Side-chain changes in a minibinder for a TusA family sulfurtransferase

The target is a TusA family sulfurtransferase from the Terrabacteria group, possibly one domain of a longer protein. Its binding site is mostly helical, with hydrophobic side chains bordered by charged ones.

Target sequence: MTGMTGSPPRILDLRGVGCPLNYVKCRVALDRAAPGERIEMWLDHGEPEENVPRSCEEDGIPVLLVEDSAQGYVRVVVERSEGS

Starting binder, 85 residues: SRAIDILRMLIDQIANGDSLSDDELEERVEAFVLFFLLRRRKARSREDREKLSRIRERGVSVFRRLADRRPRIDFERYIAMLEEN

Predicted structure:
Amino acid sequence: MTGMTGSPPRILDLRGVGCPLNYVKCRVALDRAAPGERIEMWLDHGEPEENVPRSCEEDGIPVLLVEDSAQGYVRVVVERSEGS
Amino acid sequence: SRAIDILRMLIDQIANGDSLSDDELEERVEAFVLFFLLRRRKARSREDREKLSRIRERGVSVFRRLADRRPRIDFERYIAMLEEN
């Protein structure tokens, strides 16, 4: 656990997946998640780490964490909202 | 909006995806259709509904052109999904 409270998030490995397919995969996963469920994405540095969290924020998706990992990818945790 | 831009980018990748395998192309086709349907369900403004309608038309047009070139992908199924009310 990297400082998150609540249940552990489900992992969505998006390394090697470029924009915009990476964000669309995030949205499909969130649509299938239960309200309040969290998804942890693993994103490449650069365009994915910039664009995916921004797209989440613009769509009203809570972004709970954006953090570099020791393995060289970016961890982004998002939450399925009640109104999704 | 950002969602409209994302749909446009994805349909452009599909339209220009000659170097993609059938699996890679179909992954994007399915993603486009699912995201389109999600955004259509959520659209509230007349402006957004009109933009989504134009994107649907573009999607159907692109899928029809690709159907002959990629016969292993069932584009008629995806077209039917886009046209479902």

On the target, C19 sits in a loop, followed by a helix carrying P20, L21, Y23, V24, K25, R27, V28, D31 and R32. Another helical stretch supplies S55, E58 and D59. The binder faced this surface with helices 1 and 2.

All structures and binding effects here were computed, and none was measured. Each step was compared with the template, meaning the best design up to then, and every substitution refers to the binder.

Step 1. R2V/L38V changed both interface helices. R2, in helix 1, had hydrogen-bonded to target S55 near the like-charged R54, while L38, in helix 2, lay against target R27. Predicted binding was reduced, and the template stayed. V2 now touched target D59 and V38 target D31. Losing a hydrogen bond or shortening the reach toward R27 could have been responsible.

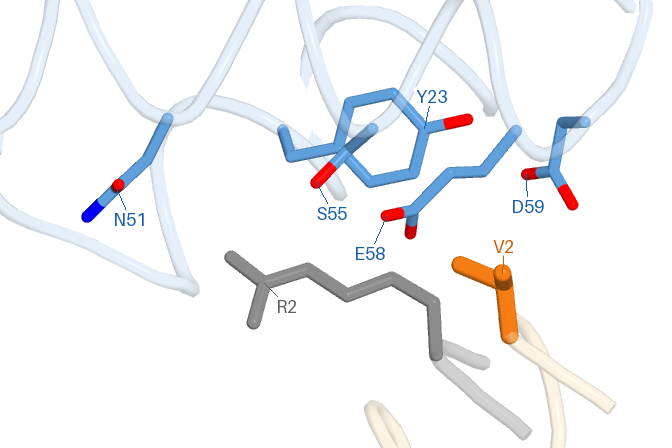
R2V beside target S55, E58 and D59, with the old side chain gray, the new one orange and target residues blue. Dashes in these pictures mark polar contacts in a single prediction; only those that persist from model to model count as bonds in the text.

Step 2. L10R/Q13F replaced a helix 1 leucine resting on target V24 and a glutamine hydrogen-bonded to the target's C19 backbone. The pair was predicted to destabilize the complex severely and was dropped. No reliable binding arrangement emerged. Arginine probably suited the hydrophobic surface poorly, and phenylalanine cannot make glutamine's hydrogen bond.

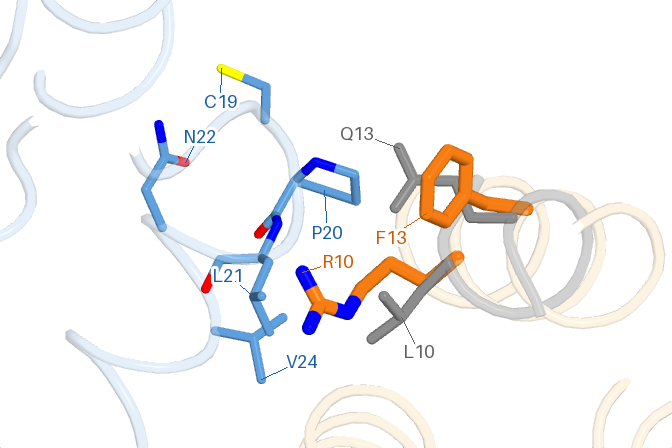
L10R/Q13F near target C19, P20 and V24, with the variant laid onto the template's pose.

Step 3. L10F/Q13M put nonpolar residues at those same V24 and C19 contacts. This variant was expected to be a much weaker binder and was set aside. F10 reached target L21 and V24, and M13 met target P20. The added hydrophobic contact apparently did not make up for a bulky ring, the missing hydrogen bond, or both.

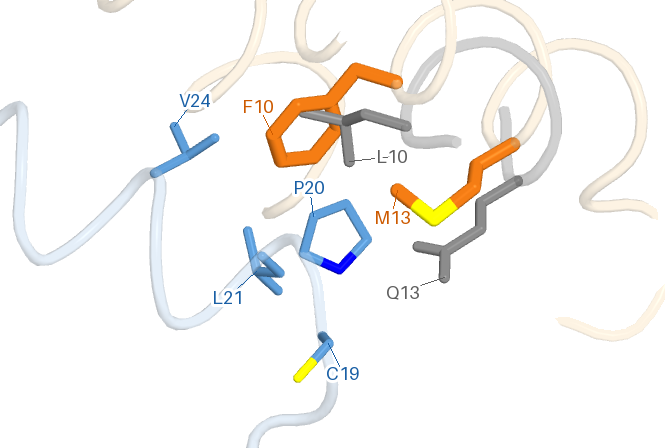
L10F/Q13M with target C19, P20, L21 and V24.

Step 4. L10Q/E27D altered the V24 contact again and shortened binder E27, which had lain along target L21 and K25, forming a salt bridge with the latter. Predicted binding was essentially unchanged, so the template remained. Q10 still touched V24, and D27 kept the bridge without the packing. Glutamine, neutral and near leucine in size, seemed to fit adequately.

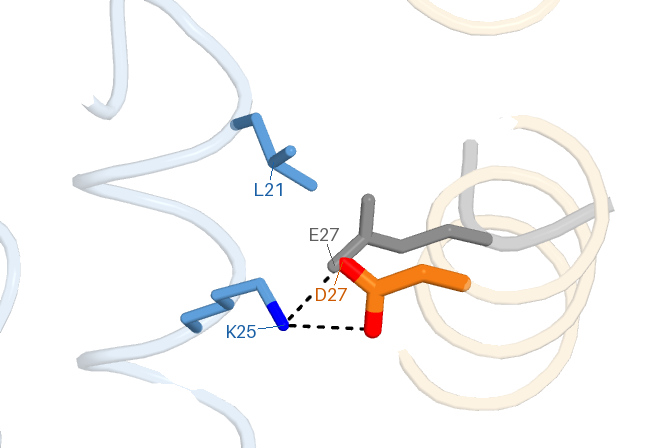
E27D next to target L21 and K25.

Step 5. I6F/E27W placed aromatics where helix 1's I6 had met target P20 and Y23 and binder E27 had paired with target K25. Predicted binding fell sharply, and neither was kept. F6 retained isoleucine's partners, but W27 found no lasting contact. The lost salt bridge was a plausible cause, though crowding by F6 could not be excluded.

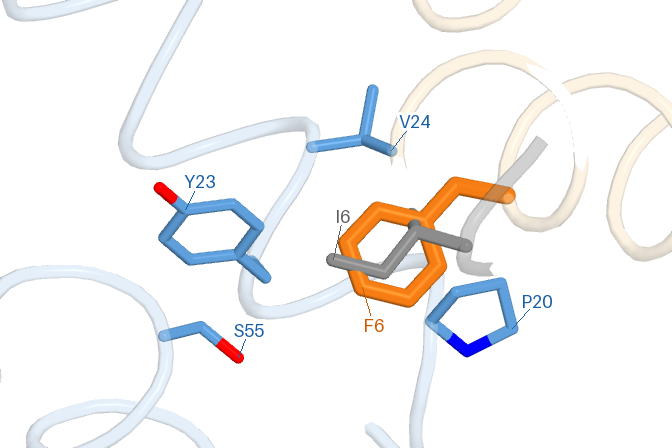
I6F among target P20, Y23 and V24.

Step 6. I6V/L10Y shrank the side chain touching target P20 and Y23 and enlarged the one over target V24. A far weaker binder was expected, leaving the template in place. The model gave no trustworthy pose. As in step 3, a ring at position 10 may have been too large, and valine may have underfilled position 6.

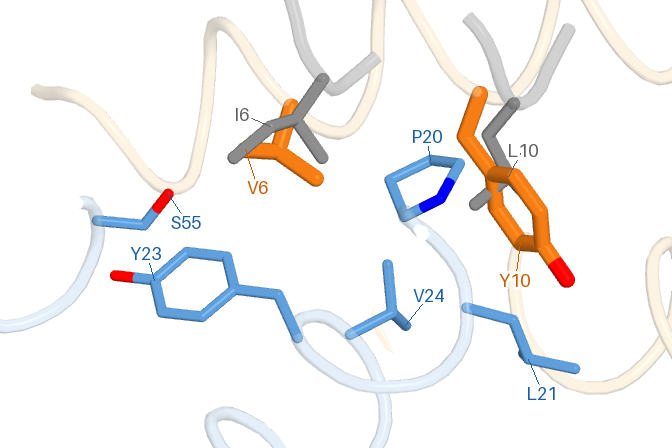
I6V/L10Y with target P20, L21, Y23 and V24.

Step 7. E27D/F35L shortened the partner of target K25 and removed a helix 2 ring that had spanned target V24 and R27. The change was predicted to destabilize the complex greatly and was discarded. Binder D27 held the salt bridge, while L35 reached only V24. Since E27D had been tolerated in step 4, suspicion fell on the loss of the ring, whose flat face can support an arginine side chain.

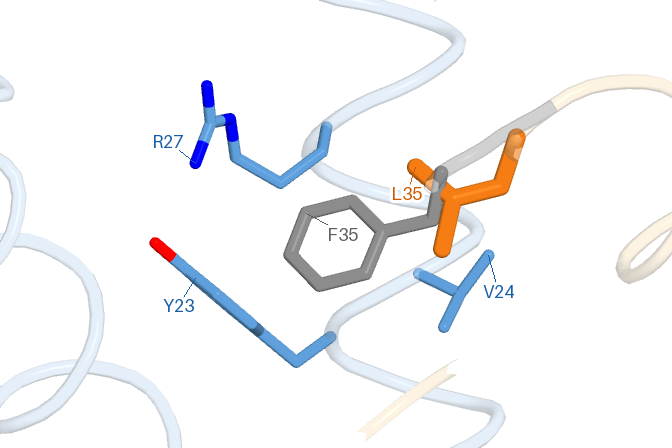
F35L beside target Y23, V24 and R27.

Step 8. R2E/Q13N changed the residues hydrogen-bonded to target S55 and the C19 backbone. Predicted binding was greatly reduced, so the template stood. E2 made no persistent contact, and N13 only grazed target P20. Asparagine was perhaps too short to reach the backbone, and glutamate may have been repelled by target E58 and D59.

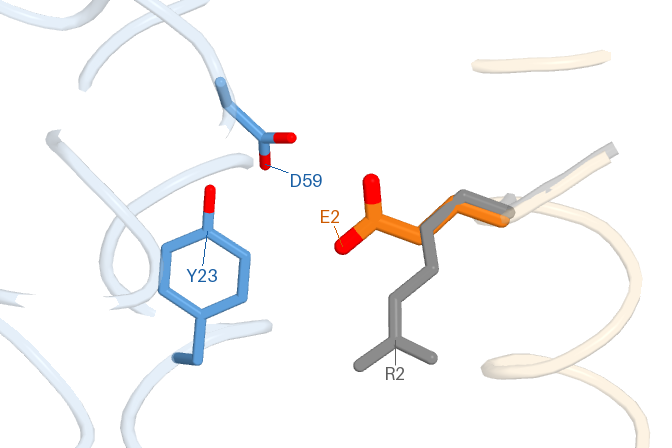
R2E with target Y23 and D59, the old binder laid onto the new pose.

Step 9. M9Q/K42E replaced a helix 1 methionine touching target P20 and a helix 2 lysine that had contacted the target's tail, hydrogen-bonding to the G83 and S84 backbone. The pair was predicted to stabilize the complex and became the template. Q9 stayed against P20, while E42 formed a salt bridge with target R27. Pairing with a helical arginine may have been worth more than holding a probably mobile tail, although neither substitution was tried alone.

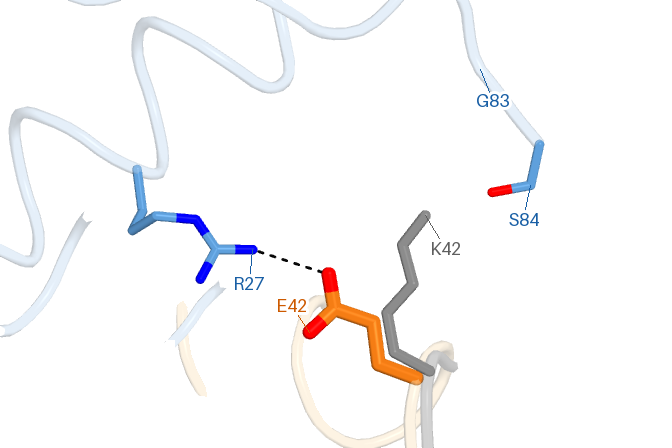
K42E with target R27, G83 and S84.

Step 10. F35L/E42K removed the ring over target V24 and R27 along with the new salt bridge to R27. The variant was expected to be a much weaker binder and was not retained. L35 touched only V24, and K42 returned to target S84. Packing also disappeared between binder Q9, E27 and R28 and target P20, K25 and L21, respectively. This second large loss with F35L suggested that the ring helped seat the whole interface.

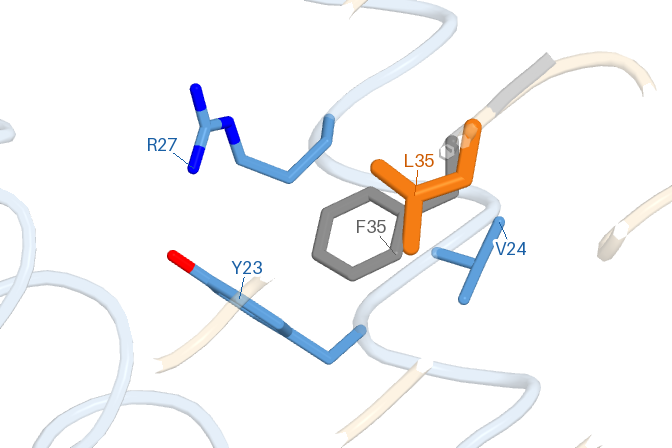
F35L near target Y23, V24 and R27.

Step 11. R39P/E42R changed helix 2's R39, which had bridged to target D59 while close to the like-charged target R27, and E42, that arginine's partner. Predicted binding held about level, and the template was kept. P39 brushed target D31 and R42 had no steady partner, but binder R2 gained contacts with target S55 and a bridge to D59. That may have compensated; evidently E42 was not indispensable.

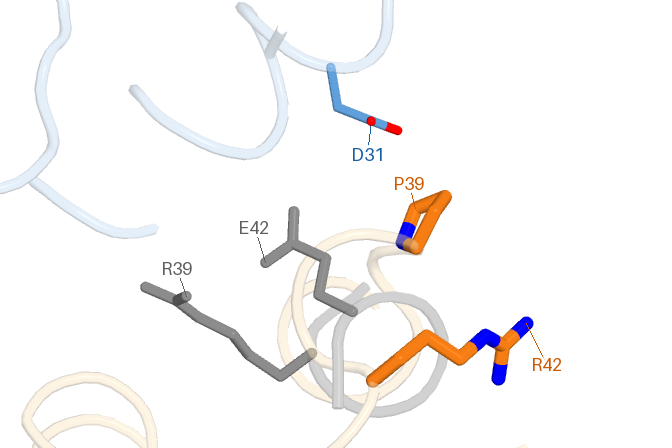
R39P/E42R with target D31, the old binder laid onto the new pose.

Step 12. L38I/I73V swapped the leucine then lying against target R27 and D31 and trimmed a loop residue with no stable target contact. Predicted binding was improved, and both were carried forward. I38 kept those neighbours and added target V28, while V73 stayed out of the interface. Isoleucine's different branching probably filled the site better, though an indirect effect of V73 remained possible.

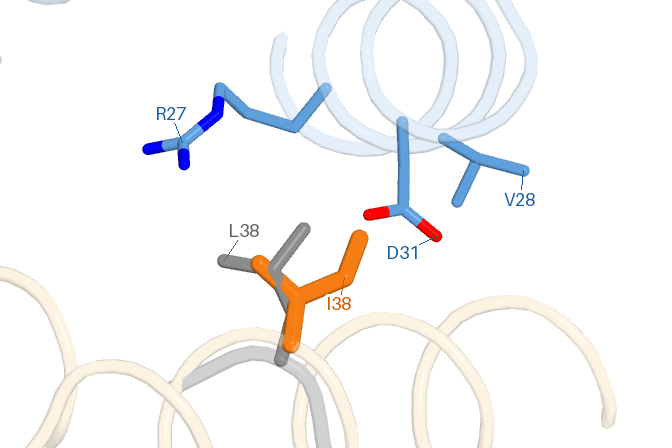
L38I against target R27, V28 and D31.

Step 13. A31G/E83R removed a helix 2 methyl group touching target V24 and reversed a helix 4 charge with no regular target partner. Expected to be a stronger binder, this design became the template. G31 scarcely met V24, and R83 gained no contact. Binder R2 no longer sat near target R54, and binder E27 lost its packing with K25. Eased repulsion may have helped, but the contacts did not clearly explain the gain.

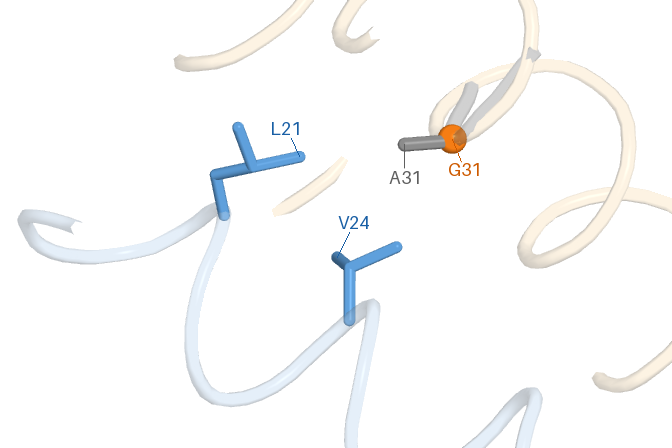
A31G beside target L21 and V24.

Step 14. R2A/R28M replaced binder R2, by then hydrogen-bonded to target S55 and paired with E58, and helix 2's R28, which had leaned on target L21. Predicted binding hardly moved, and neither was adopted. A2 and M28 only skimmed E58 and L21, respectively, suggesting that the arginines contributed little in this template.

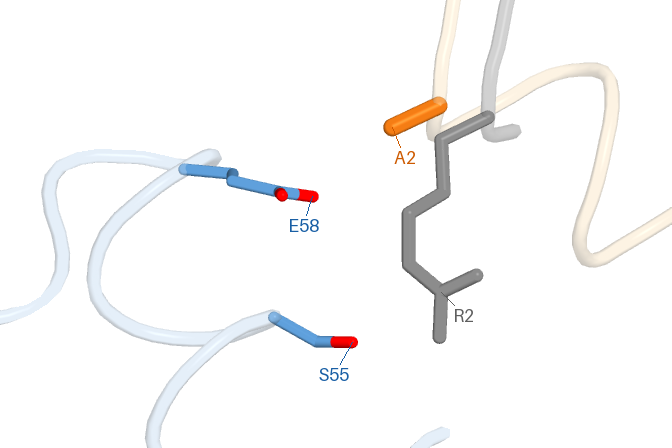
R2A with target S55 and E58.

Step 15. R2L/R39V took away the salt bridges to target E58 and D59. The variant was expected to bind about as well as the template, which stayed. L2 rested against target S55 and E58, and V39 had no consistent contact. Binder Q9 and L10 lost touch with target P20, as did I38 with target R27. Leucine's packing and reduced repulsion near R27 may have offset these losses.

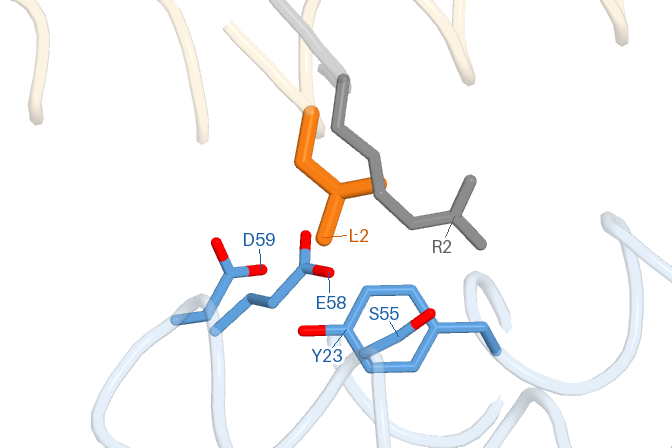
R2L near target S55, E58 and D59.

Step 16. R39E/E42V changed the partners of target D59 and R27, respectively. Predicted binding was about the same, so the template continued. E39 took over the R27 bridge as V42 lost contact, binder R2 picked up D59 and packed against S55, and I38 slipped off R27. The charged partners seemed able to substitute for one another.

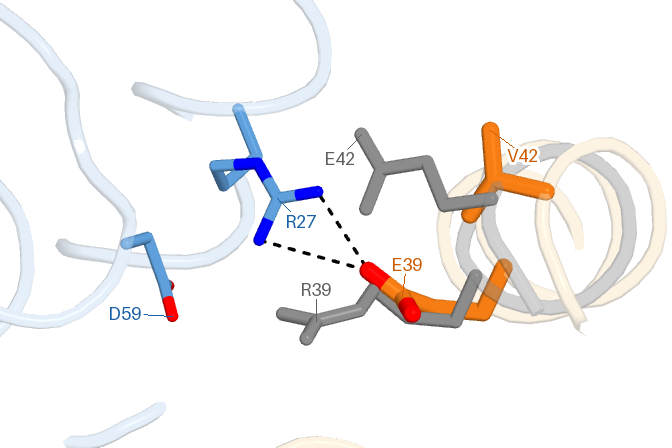
R39E/E42V with target R27 and D59.

Step 17. Q9M/R39Q restored methionine at the target P20 contact and neutralized the arginine paired with target D59. There was no appreciable change in predicted binding, and the template was retained. M9 touched P20 as glutamine had, Q39 lightly met target R27, and I38 lost its R27 contact. Position 9 appeared to accept either residue, hinting that K42E had mattered more in step 9.

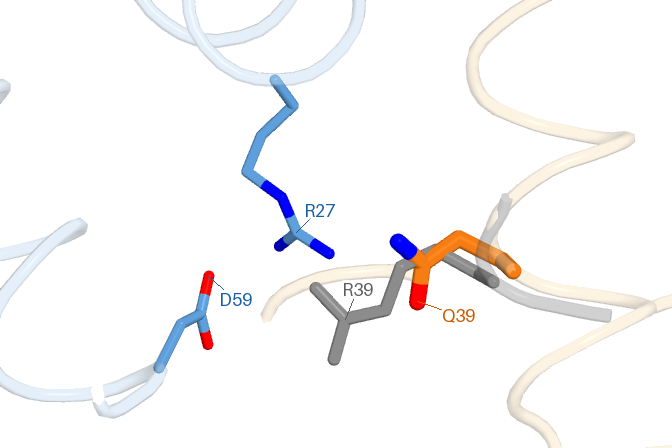
R39Q with target R27 and D59.

Step 18. L10K/R41K replaced the leucine now nestled among target P20, L21 and V24 and a helix 2 arginine bridged to target D31. The pair was predicted to destabilize the complex drastically and was rejected. No dependable pose was found. Because R41K preserved charge, the likelier cause was a positive side chain on the hydrophobic patch, echoing step 2.

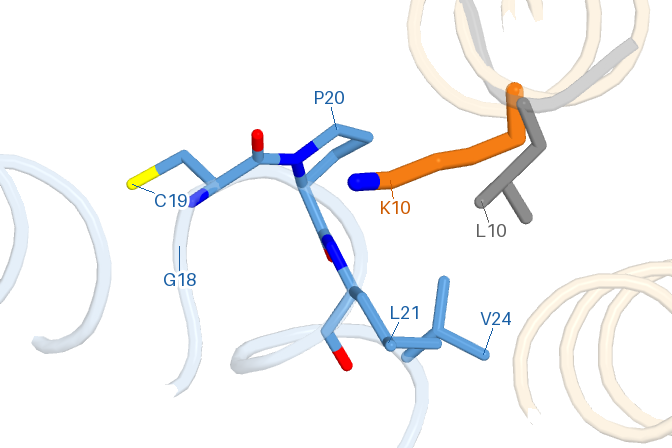
L10K near target P20, L21 and V24, with the variant laid onto the template's pose.

Step 19. S45T/G59A altered a binder loop and helix 3, where neither residue had steadily touched the target. Predicted binding was effectively unchanged, and the template stayed. The replacements also made no lasting contacts, consistent with small changes outside the interface.

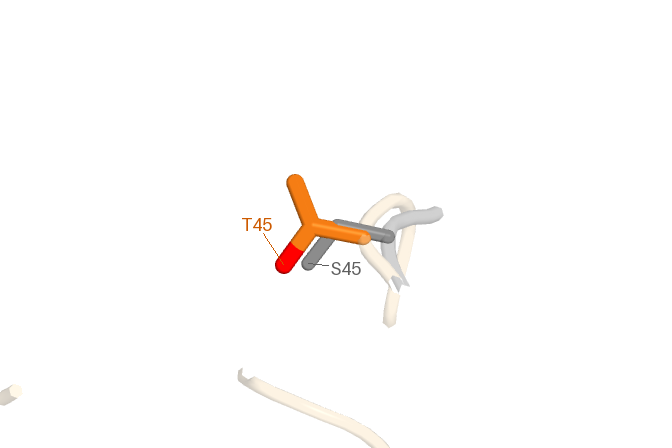
S45T, with no target residue close enough to be drawn.

The best design came from step 13 and carried M9Q/A31G/L38I/K42E/I73V/E83R. It was expected to be a far stronger binder than the starting design, with a confidently modelled interface.

Final binder: SRAIDILRQLIDQIANGDSLSDDELEERVEGFVLFFLIRRREARSREDREKLSRIRERGVSVFRRLADRRPRVDFERYIAMLREN

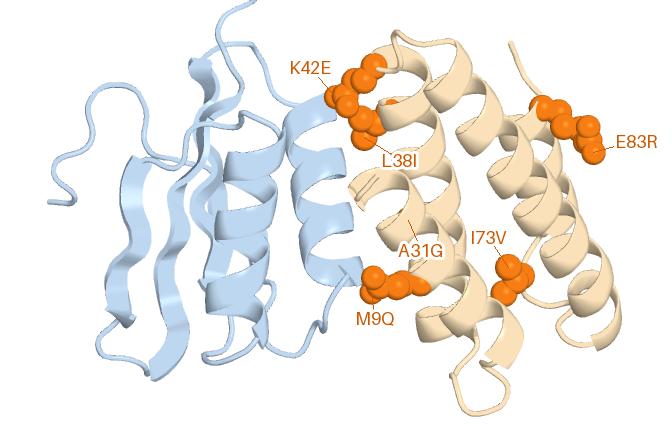
The final complex, with the target pale blue, the binder pale orange and side chains that differ from the start as orange spheres.

For this target, the predictions favored a closely fitted hydrophobic centre: binder I6 against target P20 and Y23, L10 over P20, L21 and V24, L34 on V28, the F35 ring across V24 and R27, and I38 among R27, V28 and D31. Around it, they favored complementary charges, with an acid at binder position 27 for target K25, R41 for target D31, and an acid at 42 or alternatively 39 for target R27. Binder positions 2, 9, 28, 39 and 42 allowed some variety, and glycine fitted at 31.

The predictions argued against aromatic or positive side chains at binder position 10, leucine at 35, and the I6F/E27W combination. They also favored keeping Q13: every variant replacing it fared much worse, although it had no steady contact in the final model. Since all substitutions came in pairs, these preferences for individual positions remain inferences.